# Shaping a minibinder for a GreA/GreB C-terminal domain

A lone phenylalanine sits on a strand in this binding site, among leucine, isoleucine and valine side chains, with serine-bearing loops and charged residues nearby. It belongs to our target, a transcription elongation factor GreA/GreB C-terminal domain-containing protein from the Parcubacteria group.

Target sequence: MNQERKKVLLNRLGKYLVQSRENADRSQKTLQYYAEQALSSWSIAGERKHAETELKLTQGLLEKAQMIRREVTASSEASLVRVFPPCFVVIELEGNKKKENRFYFLEVGSQIPGLKMISPSSPLGQAILNKRVGEHFSCEVETATISGTIKKIE

The starting design, a 66-residue minibinder: GKPPRPVNVRMKIKKGGKVRTRDFTLRVSSKKKLEDKLQSIMVLETEDEDEEPFFEVDPYDMQFDD

A model of the two together, with the target as the first chain:
């Protein structure tokens, strides 16, 4: 991944990891609270189950963010000829004049607010994997066909 | 594999204090397939770099291997 793109991404991941760790800590405390209360009240079992599900979600998001940071940290800064994770990609979509779409292409994908990222297992990711600058791609997402060209690989 | 089932997803996109909402019903058979589709949708539905997208999915709808 390009050095400047890597630096920007790692800075944003660092901020997100702080928030993600706090979210997981809160979910764990909530579960502990309801687990203690459930020993004395049948009516709290639903709240405990919800807290368990919430903890699994927040812990999973934290773990994925840590995996993404490891992938990006370990990435080569050498120029790429073909789209291959980890990198930063610029595409130009057909149907909209000069509409560029820009995102990180990463082996591990997650829903991180404010960050556009996809994995090679996603529909768009499968379509662009191993493409060179100037090559055409096409894929289907739900009921829509997405097509365009690779404009830049960083 | 297991047959796909519908999952309701709400996408919120924040820009400059304004929030716009898009609702989707996605047919998926696993959490990974859901996440993969959401990644592609996020790229398609965001227009500017200053847009802050996020998805809301019921945590119980995220449980596929039960």
């Amino acid at each position: 991944m390009n050095q400047e793109r890597k630096k920007v991404l790692l800075n944003r991941l660092g901020k997100y990891l702080v928030q993600s760790r706090e979210n997981a800590d809160r979910s764990q405390k909530t579960l502990q609270y309801y687990a203690e209360q459930a020993l004395s009240s049948w009516s709290i079992a639903g709240e405990r189950k919800h807290a368990e599900t919430e903890l699994k979600l927040t812990q999973g998001l934290l773990e994925k963010a840590q995996m993404i940071r490891r992938e990006v940290t370990a990435s080569s800064e050498a120029s790429l000829v073909r789209v291959f994770p980890p990198c930063f990609v610029v595409i130009e979509l057909e149907g909209n004049k000069k509409k560029e779409n820009r995102f990180y292409f990463l082996e591990v994908g997650s829903q991180i607010p404010g960050l556009k990222m996809i994995s090679p297992s996603s529909p768009l990711g499968q379509a662009i994997l191993n493409k060179r600058v100037g090559e055409h791609f096409s894929c289907e997402v739900e009921t829509a066909t997405i097509s365009g060209t690779i404009k830049k690989i960083e | 594999g297991k047959p796909p089932r519908p999952v309701n997803v709400r996408m919120k996109i924040k820009k400059g204090g304004k929030v716009r909402t898009r609702d989707f019903t996605l047919r998926v058979s696993s959490k990974k397939k859901l996440e993969d589709k959401l990644q592609s949708i996020m790229v398609l539905e965001t227009e500017d770099e200053d847009e802050e997208p996020f998805f809301e999915v019921d945590p119980y709808d995220m449980q596929f291997d039960d």

The binder meets the target through a helix, neighboring strands and loops. Each candidate adds mutations to the working design, meaning the best design so far, and is judged against it. Every structure and binding outcome here is computed by a predictive model, not measured.

## Candidate 1

Ser40→Met and Val43→Tyr enlarge two residues of the binder's helix. Ser40 hydrogen-bonds to the backbone of target Leu124, while Val43 rests against target Asn101, Phe103 and Leu124. With the working design as the baseline, the pair lowers predicted affinity. No reliable pose emerges, though tyrosine may be too bulky for valine's place.

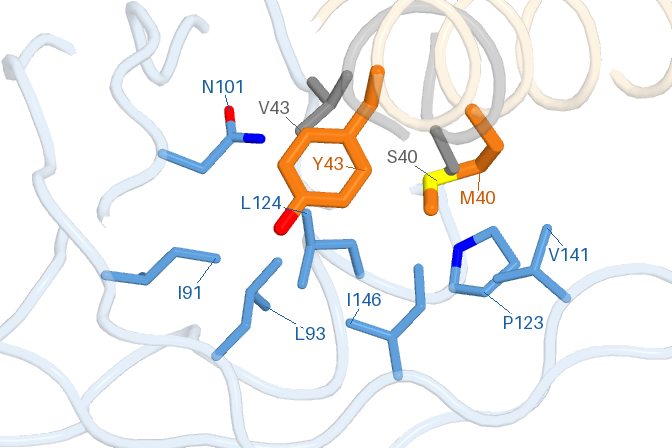
Val43→Tyr and Ser40→Met, with old side chains gray, new ones orange, and target residues including Asn101, Leu124 and Val141 blue. Each close-up shows one of several predicted models, with close polar atoms joined by dashes; the text follows the consensus of the predictions, so the two can differ.

## Candidate 2

Leu26→Lys changes a strand residue lying against target Glu142, and Glu49→Val replaces a loop residue salt-bridged to target Arg102. The result is predicted to be a poorer binder. Its placement is uncertain, but valine cannot pair with arginine's charge, a plausible cost.

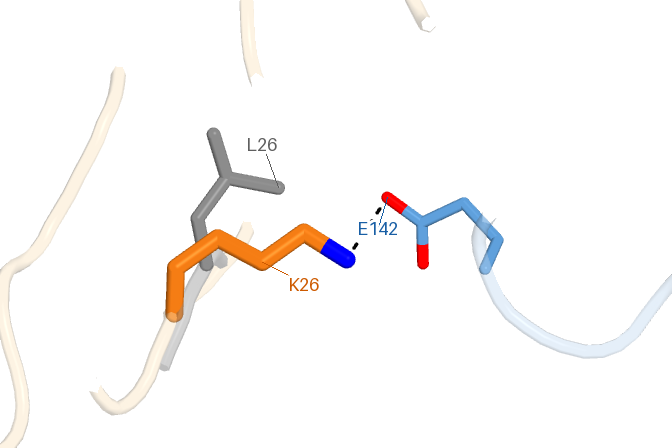
Leu26→Lys beside target Glu142.

## Candidate 3

Asp36→Glu, Lys37→Ile and Leu44→Met all fall in the helix. Asp36 hydrogen-bonds to target Ser119 and Ser121, Lys37 forms a salt bridge with target Glu142, and Leu44 touches target Val141 and Ile146. Together they seem to leave modelled complex formation about unchanged, and are not kept.

Glu36 still bonds to target Ser121, Ile37 leans on target Glu142, and Met44 reaches target Ala144 and Ile146. A new salt bridge from binder Glu47 to target Lys99 may offset the lost one.

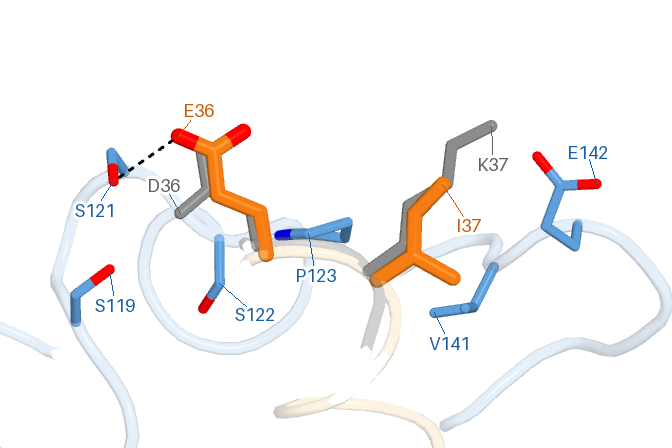
Asp36→Glu and Lys37→Ile with target Ser119, Ser121 and Glu142.

## Candidate 4

Leu38→Glu and Ile41→Asn replace helix residues that only graze target Gln111 and Val141, respectively. This candidate is predicted to bind far more weakly than the working design, and has no dependable pose. Such light contacts don't explain the drop. Perhaps these hydrophobic residues support the binder's own fold.

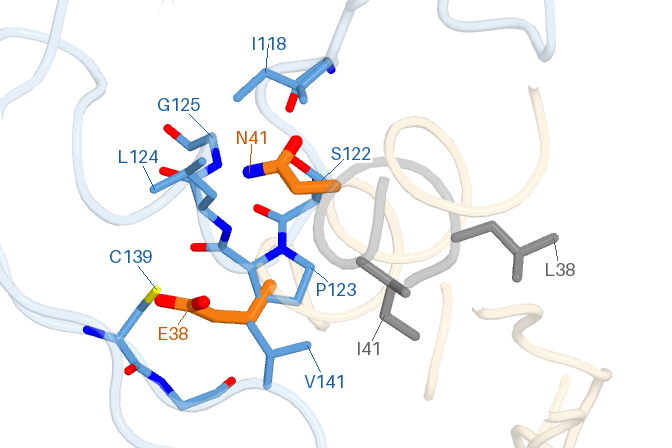
Leu38→Glu and Ile41→Asn, laid onto the earlier design's pose near target Ile118, Leu124 and Val141.

## Candidate 5

Asp36→Ser and Gln39→Met alter helix residues that both hydrogen-bond to target Ser119, with Gln39 also reaching its backbone. By prediction, the pair probably impairs binding. The complex is left unresolved, but methionine lacks glutamine's amide, so lost hydrogen bonding is a reasonable suspect.

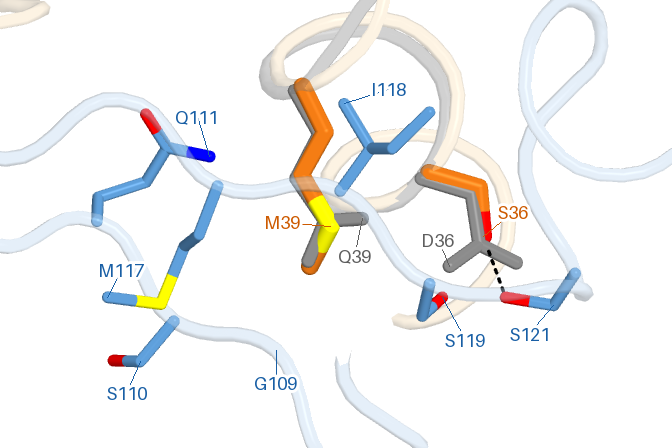
Gln39→Met and Asp36→Ser with target Ile118, Ser119 and Ser121.

## Candidate 6

Lys37→Tyr replaces the helix's salt-bridge partner for target Glu142, and Gln63→Lys changes a loop residue hydrogen-bonded to target Thr53. Predicted binding is essentially unaffected, so the working design stays. Both new side chains merely brush those partners, suggesting that neither original interaction is essential.

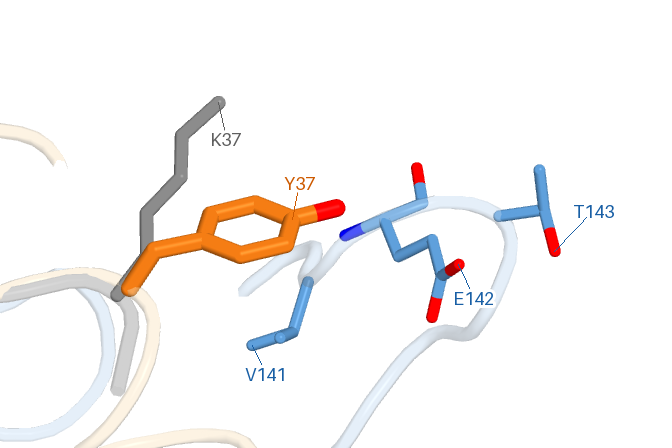
Lys37→Tyr with target Val141, Glu142 and Thr143.

## Candidate 7

Leu44→Val shortens a helix residue touching target Val141 and Ile146. Tyr60→Glu changes a loop residue that skims target His50 and Thr53. Against the working design, the pair raises predicted affinity and is carried forward.

Val44 keeps contact with target Ile146, while Glu60 only grazes target His50. Binder Lys37 and Thr46 now settle against target Glu142 and Lys116, respectively. The helix may sit more comfortably, though either mutation could be responsible.

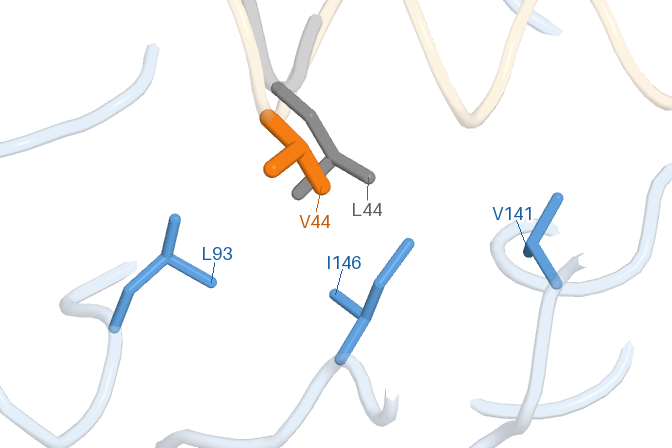
Leu44→Val among target Leu93, Val141 and Ile146.

## Candidate 8

Lys32→Ile and Glu35→Leu make two helix positions hydrophobic. Lys32 hydrogen-bonds to target Ser121, and Glu35 forms a salt bridge with target Lys64. The change seems to disfavor complex formation in the model. Ile32 finds no lasting partner and Leu35 hardly reaches target Gln111, so this polar patch probably prefers polar partners.

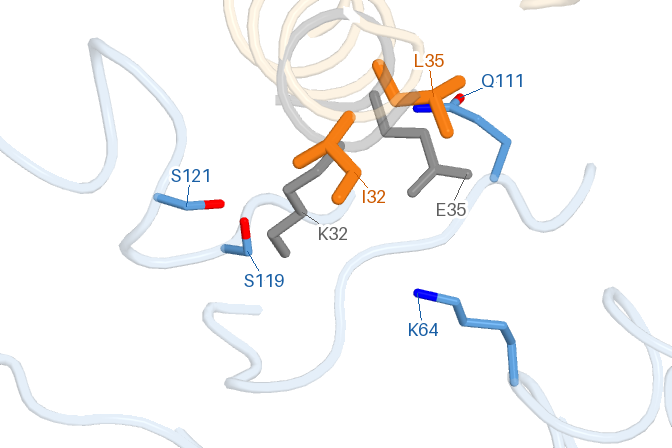
Glu35→Leu and Lys32→Ile with target Lys64, Gln111 and Ser121.

## Candidate 9

Leu38→Met changes the helix residue that brushes target Gln111, and Glu47→Gly removes a loop side chain salt-bridged to target Lys99. This candidate is predicted to bind more strongly, and becomes the working design.

Met38 makes no consistent target contact and Gly47 only faint ones, but the backbone of binder Thr46 gains a hydrogen bond to target Lys116. Glycine's flexibility may let the loop turn toward that lysine, although methionine could also contribute.

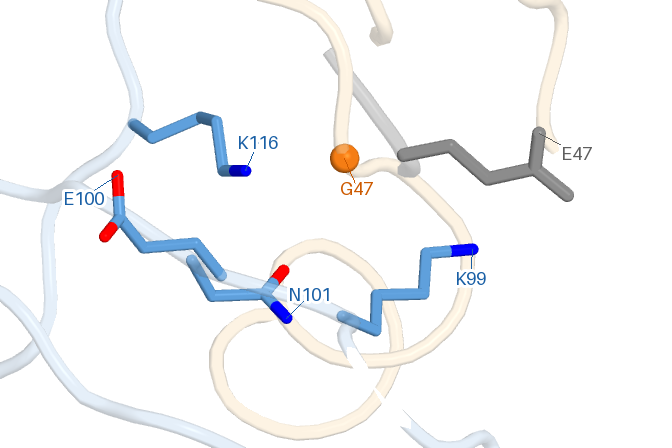
Glu47→Gly with target Lys99, Glu100, Asn101 and Lys116.

## Candidate 10

Ser40→Tyr in the helix comes with Thr46→Gly and Met62→Phe in loops. Ser40 hydrogen-bonds to the backbone of target Leu124, Thr46 bonds to target Lys116, and Met62 has no regular partner on the target. The trio makes a better predicted binder and is kept.

Tyr40 lies against target Leu124 and Ile146, and the backbone of binder Gly47 takes up the bonding to target Lys116. Gly46 barely engages, and Phe62 has no stable target contact. Covering hydrophobic surface with a ring is an appealing explanation, but its effect isn't isolated.

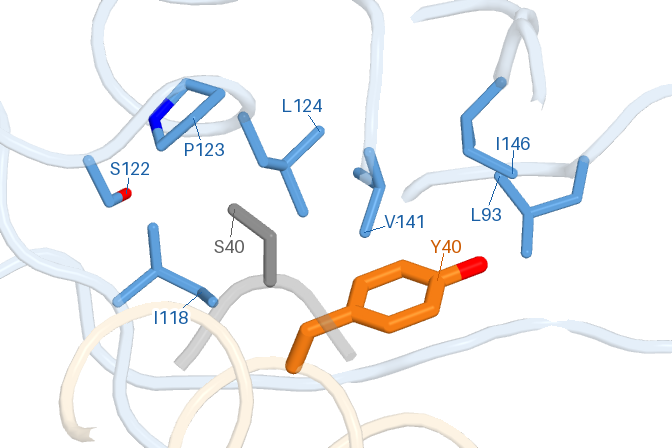
Ser40→Tyr among target Pro123, Leu124, Val141 and Ile146.

## Candidate 11

Val43→Ile, Glu49→Asp and Pro53→Val span helix, loop and strand. Val43 nestles among target Asn101, Phe103, Lys116 and Ile118, Glu49 pairs with target Arg102, and Pro53 rests on target Gly114, with their backbones hydrogen-bonded. In the model, these mutations seem to strongly disfavor complex formation.

Ile43 reaches target Leu124, which binder Tyr40 no longer touches, and binder Gln39 loses its bond to the backbone of target Ser119. Asp49 keeps the salt bridge but approaches the like charge of target Glu100, while Val53 retains only the backbone bond. Crowding and repulsion may both contribute.

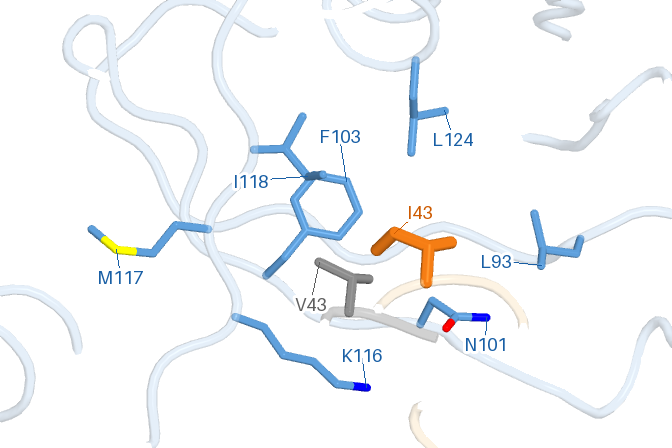
Val43→Ile with target Asn101, Phe103, Ile118 and Leu124.

## Candidate 12

Asp36→Asn neutralizes a helix residue resting on target Ser122 and Pro123, and Val43→Met lengthens the side chain facing target Phe103. This candidate is expected to bind far more weakly than the working design.

Asn36 keeps its neighbors, but binder Lys32 loses its bond to the backbone of target Ser121. Met43 extends to target Ile91 and Leu124, and binder Tyr40 again loses that leucine. A larger residue at position 43 may compete with the tyrosine for space.

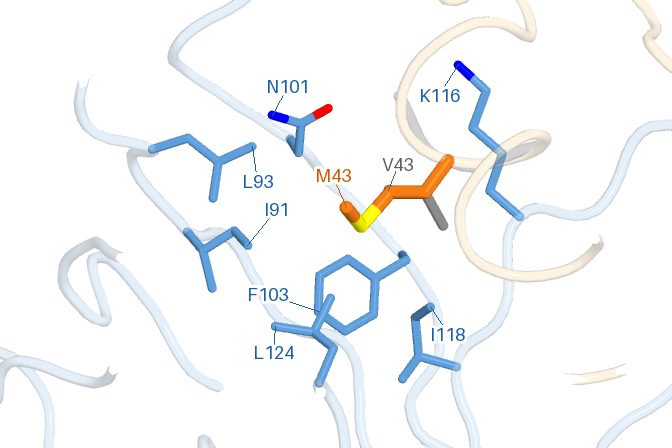
Val43→Met with target Ile91, Phe103 and Leu124.

## Candidate 13

Lys37→Thr replaces the helix lysine paired with target Glu142, and Phe54→Tyr adds a hydroxyl to a strand residue lying on target Pro113. By prediction, the pair probably improves binding, and both join the working design. Thr37 has no persistent target contact and Tyr54 sits on the same proline, so the contacts don't explain the gain.

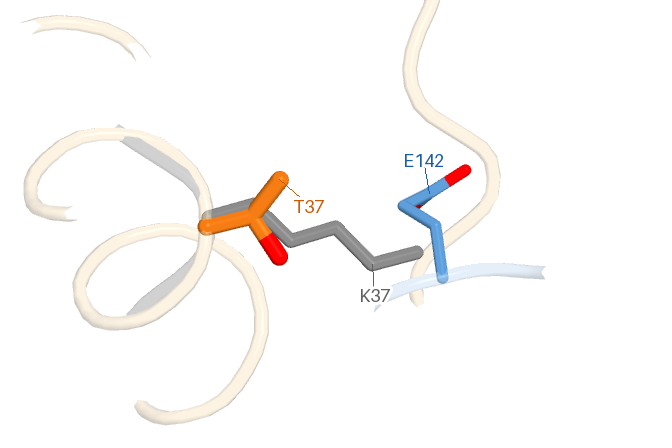
Lys37→Thr beside target Glu142.

## Candidate 14

Val28→Leu and Phe55→Leu fall in strands, and Val57→Ala in a loop. Val28 has no settled target contact, Phe55 leans on target Gln111, and binder Val57 meets target Leu57. Predicted binding suffers.

Leu28 and Leu55 only skim target Glu142 and Gln111, respectively, and Ala57 loses its contact. The smaller side chains at 55 and 57 probably cover too little of the target.

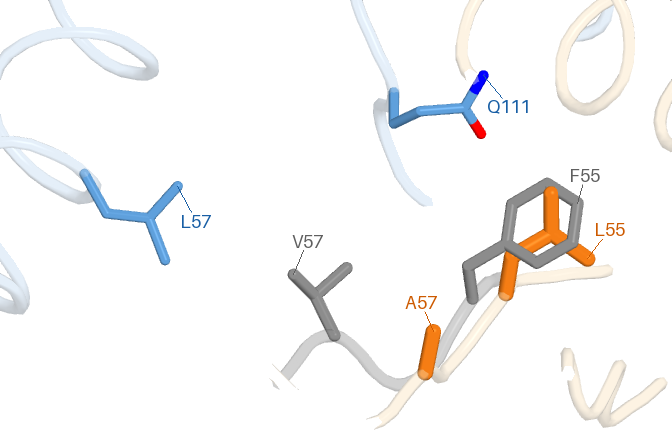
Phe55→Leu and Val57→Ala with target Leu57 and Gln111.

## Candidate 15

Arg5→Lys changes a strand residue with no regular target contact, and Glu60→Asp shortens a loop residue grazing target His50 and Thr53. The pair keeps predicted affinity near baseline and is not adopted. Lys5 stays uninvolved, while Asp60 gains a hydrogen bond to target His50. Both swaps preserve charge, which may be why little changes.

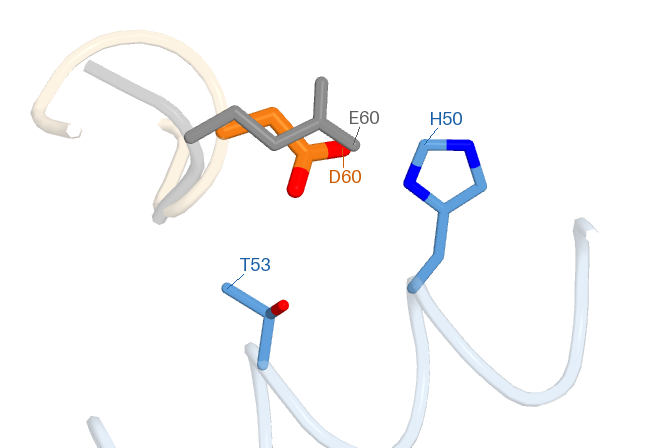
Glu60→Asp with target His50 and Thr53.

## Candidate 16

Met38→His and Gln39→Trp put rings on the helix. In the working design, Met38 now touches target Gln111, while Gln39 lies against target Met117 and Ile118 and bonds to the backbone of Ser119. The result is a far poorer predicted binder, with no trustworthy pose. Tryptophan may be unable to fit and bond where glutamine does.

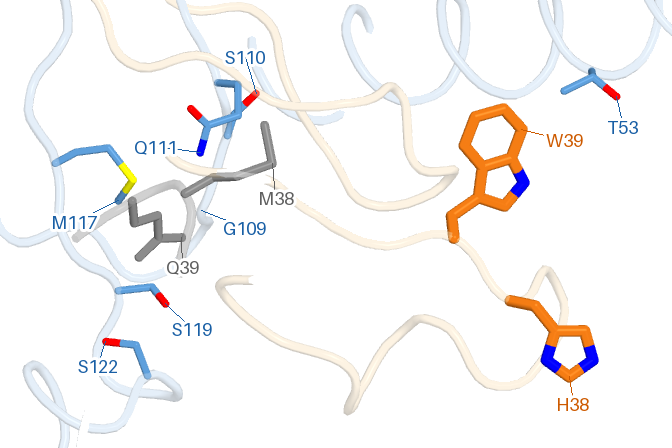
Gln39→Trp and Met38→His, laid onto the earlier design's pose near target Gln111, Met117 and Ser119.

## Candidate 17

Gly47→Asn and Glu60→Arg both fall in loops. Gly47's backbone hydrogen-bonds to target Lys98 and Lys116, and Glu60 lightly touches target His50 and Thr53. The pair seems to sharply disfavor modelled complex formation, leaving no clear pose. Asparagine may restrict the loop's shape, or the charge reversal at position 60 may be costly.

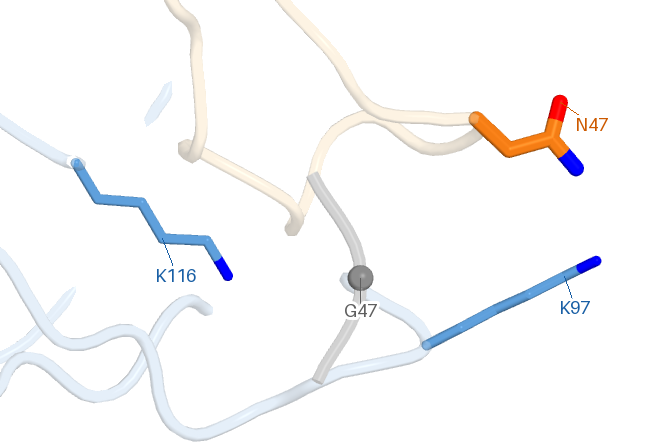
Gly47→Asn, laid onto the earlier design's pose near target Lys97 and Lys116.

## Candidate 18

Gln39→Met replaces the helix amide bonded to the backbone of target Ser119, and Glu49→Tyr replaces the loop acid paired with target Arg102. This candidate is computed to bind far more weakly than the working design. It cannot be placed with confidence, but giving up both polar interactions is a likely cause.

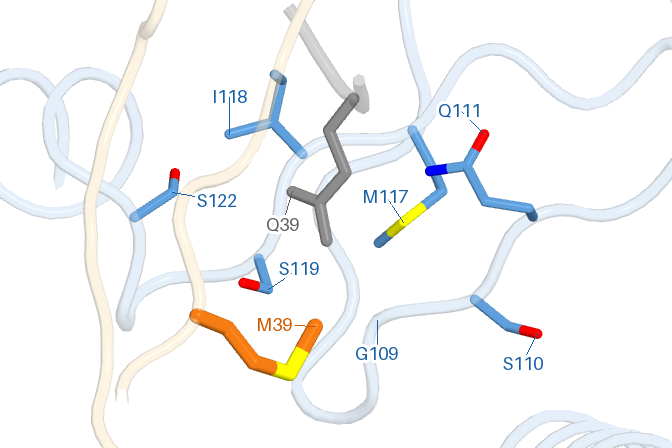
Gln39→Met with target Met117, Ile118 and Ser119.

## What this target wants from a binder

The best design overall is candidate 13, with a confidently modelled interface and far better predicted binding than the start. It carries Lys37→Thr, Leu38→Met, Ser40→Tyr, Leu44→Val, Thr46→Gly, Glu47→Gly, Phe54→Tyr, Tyr60→Glu and Met62→Phe.

Final sequence: GKPPRPVNVRMKIKKGGKVRTRDFTLRVSSKKKLEDTMQYIMVVEGGDEDEEPYFEVDPEDFQFDD

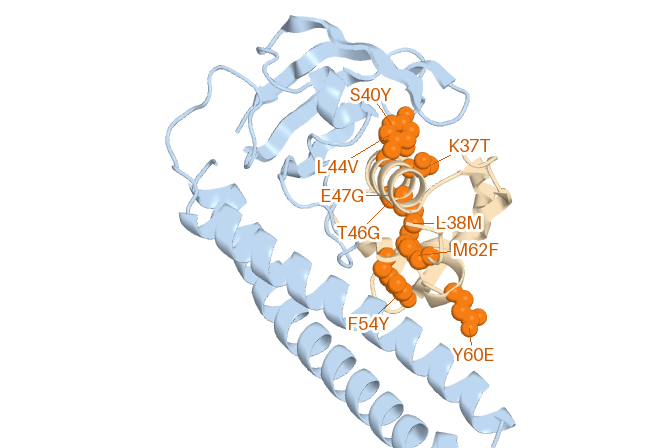
The whole final complex, with the target pale blue, the binder pale orange, and side chains that differ from the start as orange spheres.

Because the mutations come in groups, each position's preference is an inference. At the center, the predictions favor a helix with carefully sized hydrophobic residues: a small valine at 43 against target Phe103, a tyrosine at 40 over target Leu124, Val141 and Ile146, and a compact valine at 44. Along the flank, they favor keeping binder Pro53, an aromatic residue at 54, Phe55 and Val57 against target Gly114, Pro113, Gln111 and Leu57, respectively.

Around that center, the predictions favor specific polar partners: binder Gln39 for the backbone of target Ser119, Lys32 for target Ser121, Glu35 for target Lys64, and Glu49 for target Arg102. Glycine at 47 appears to suit a loop that offers its backbone to target Lys98 and Lys116. The salt bridge from binder position 37, by contrast, looks dispensable.

The changes to avoid are those that accompany weaker predicted binding: enlarging Val43, replacing Gln39 or Glu49, removing the acid at 36, making 32 and 35 hydrophobic, making 38 and 41 polar, shrinking 55 and 57, or combining a side chain at 47 with a positive charge at 60.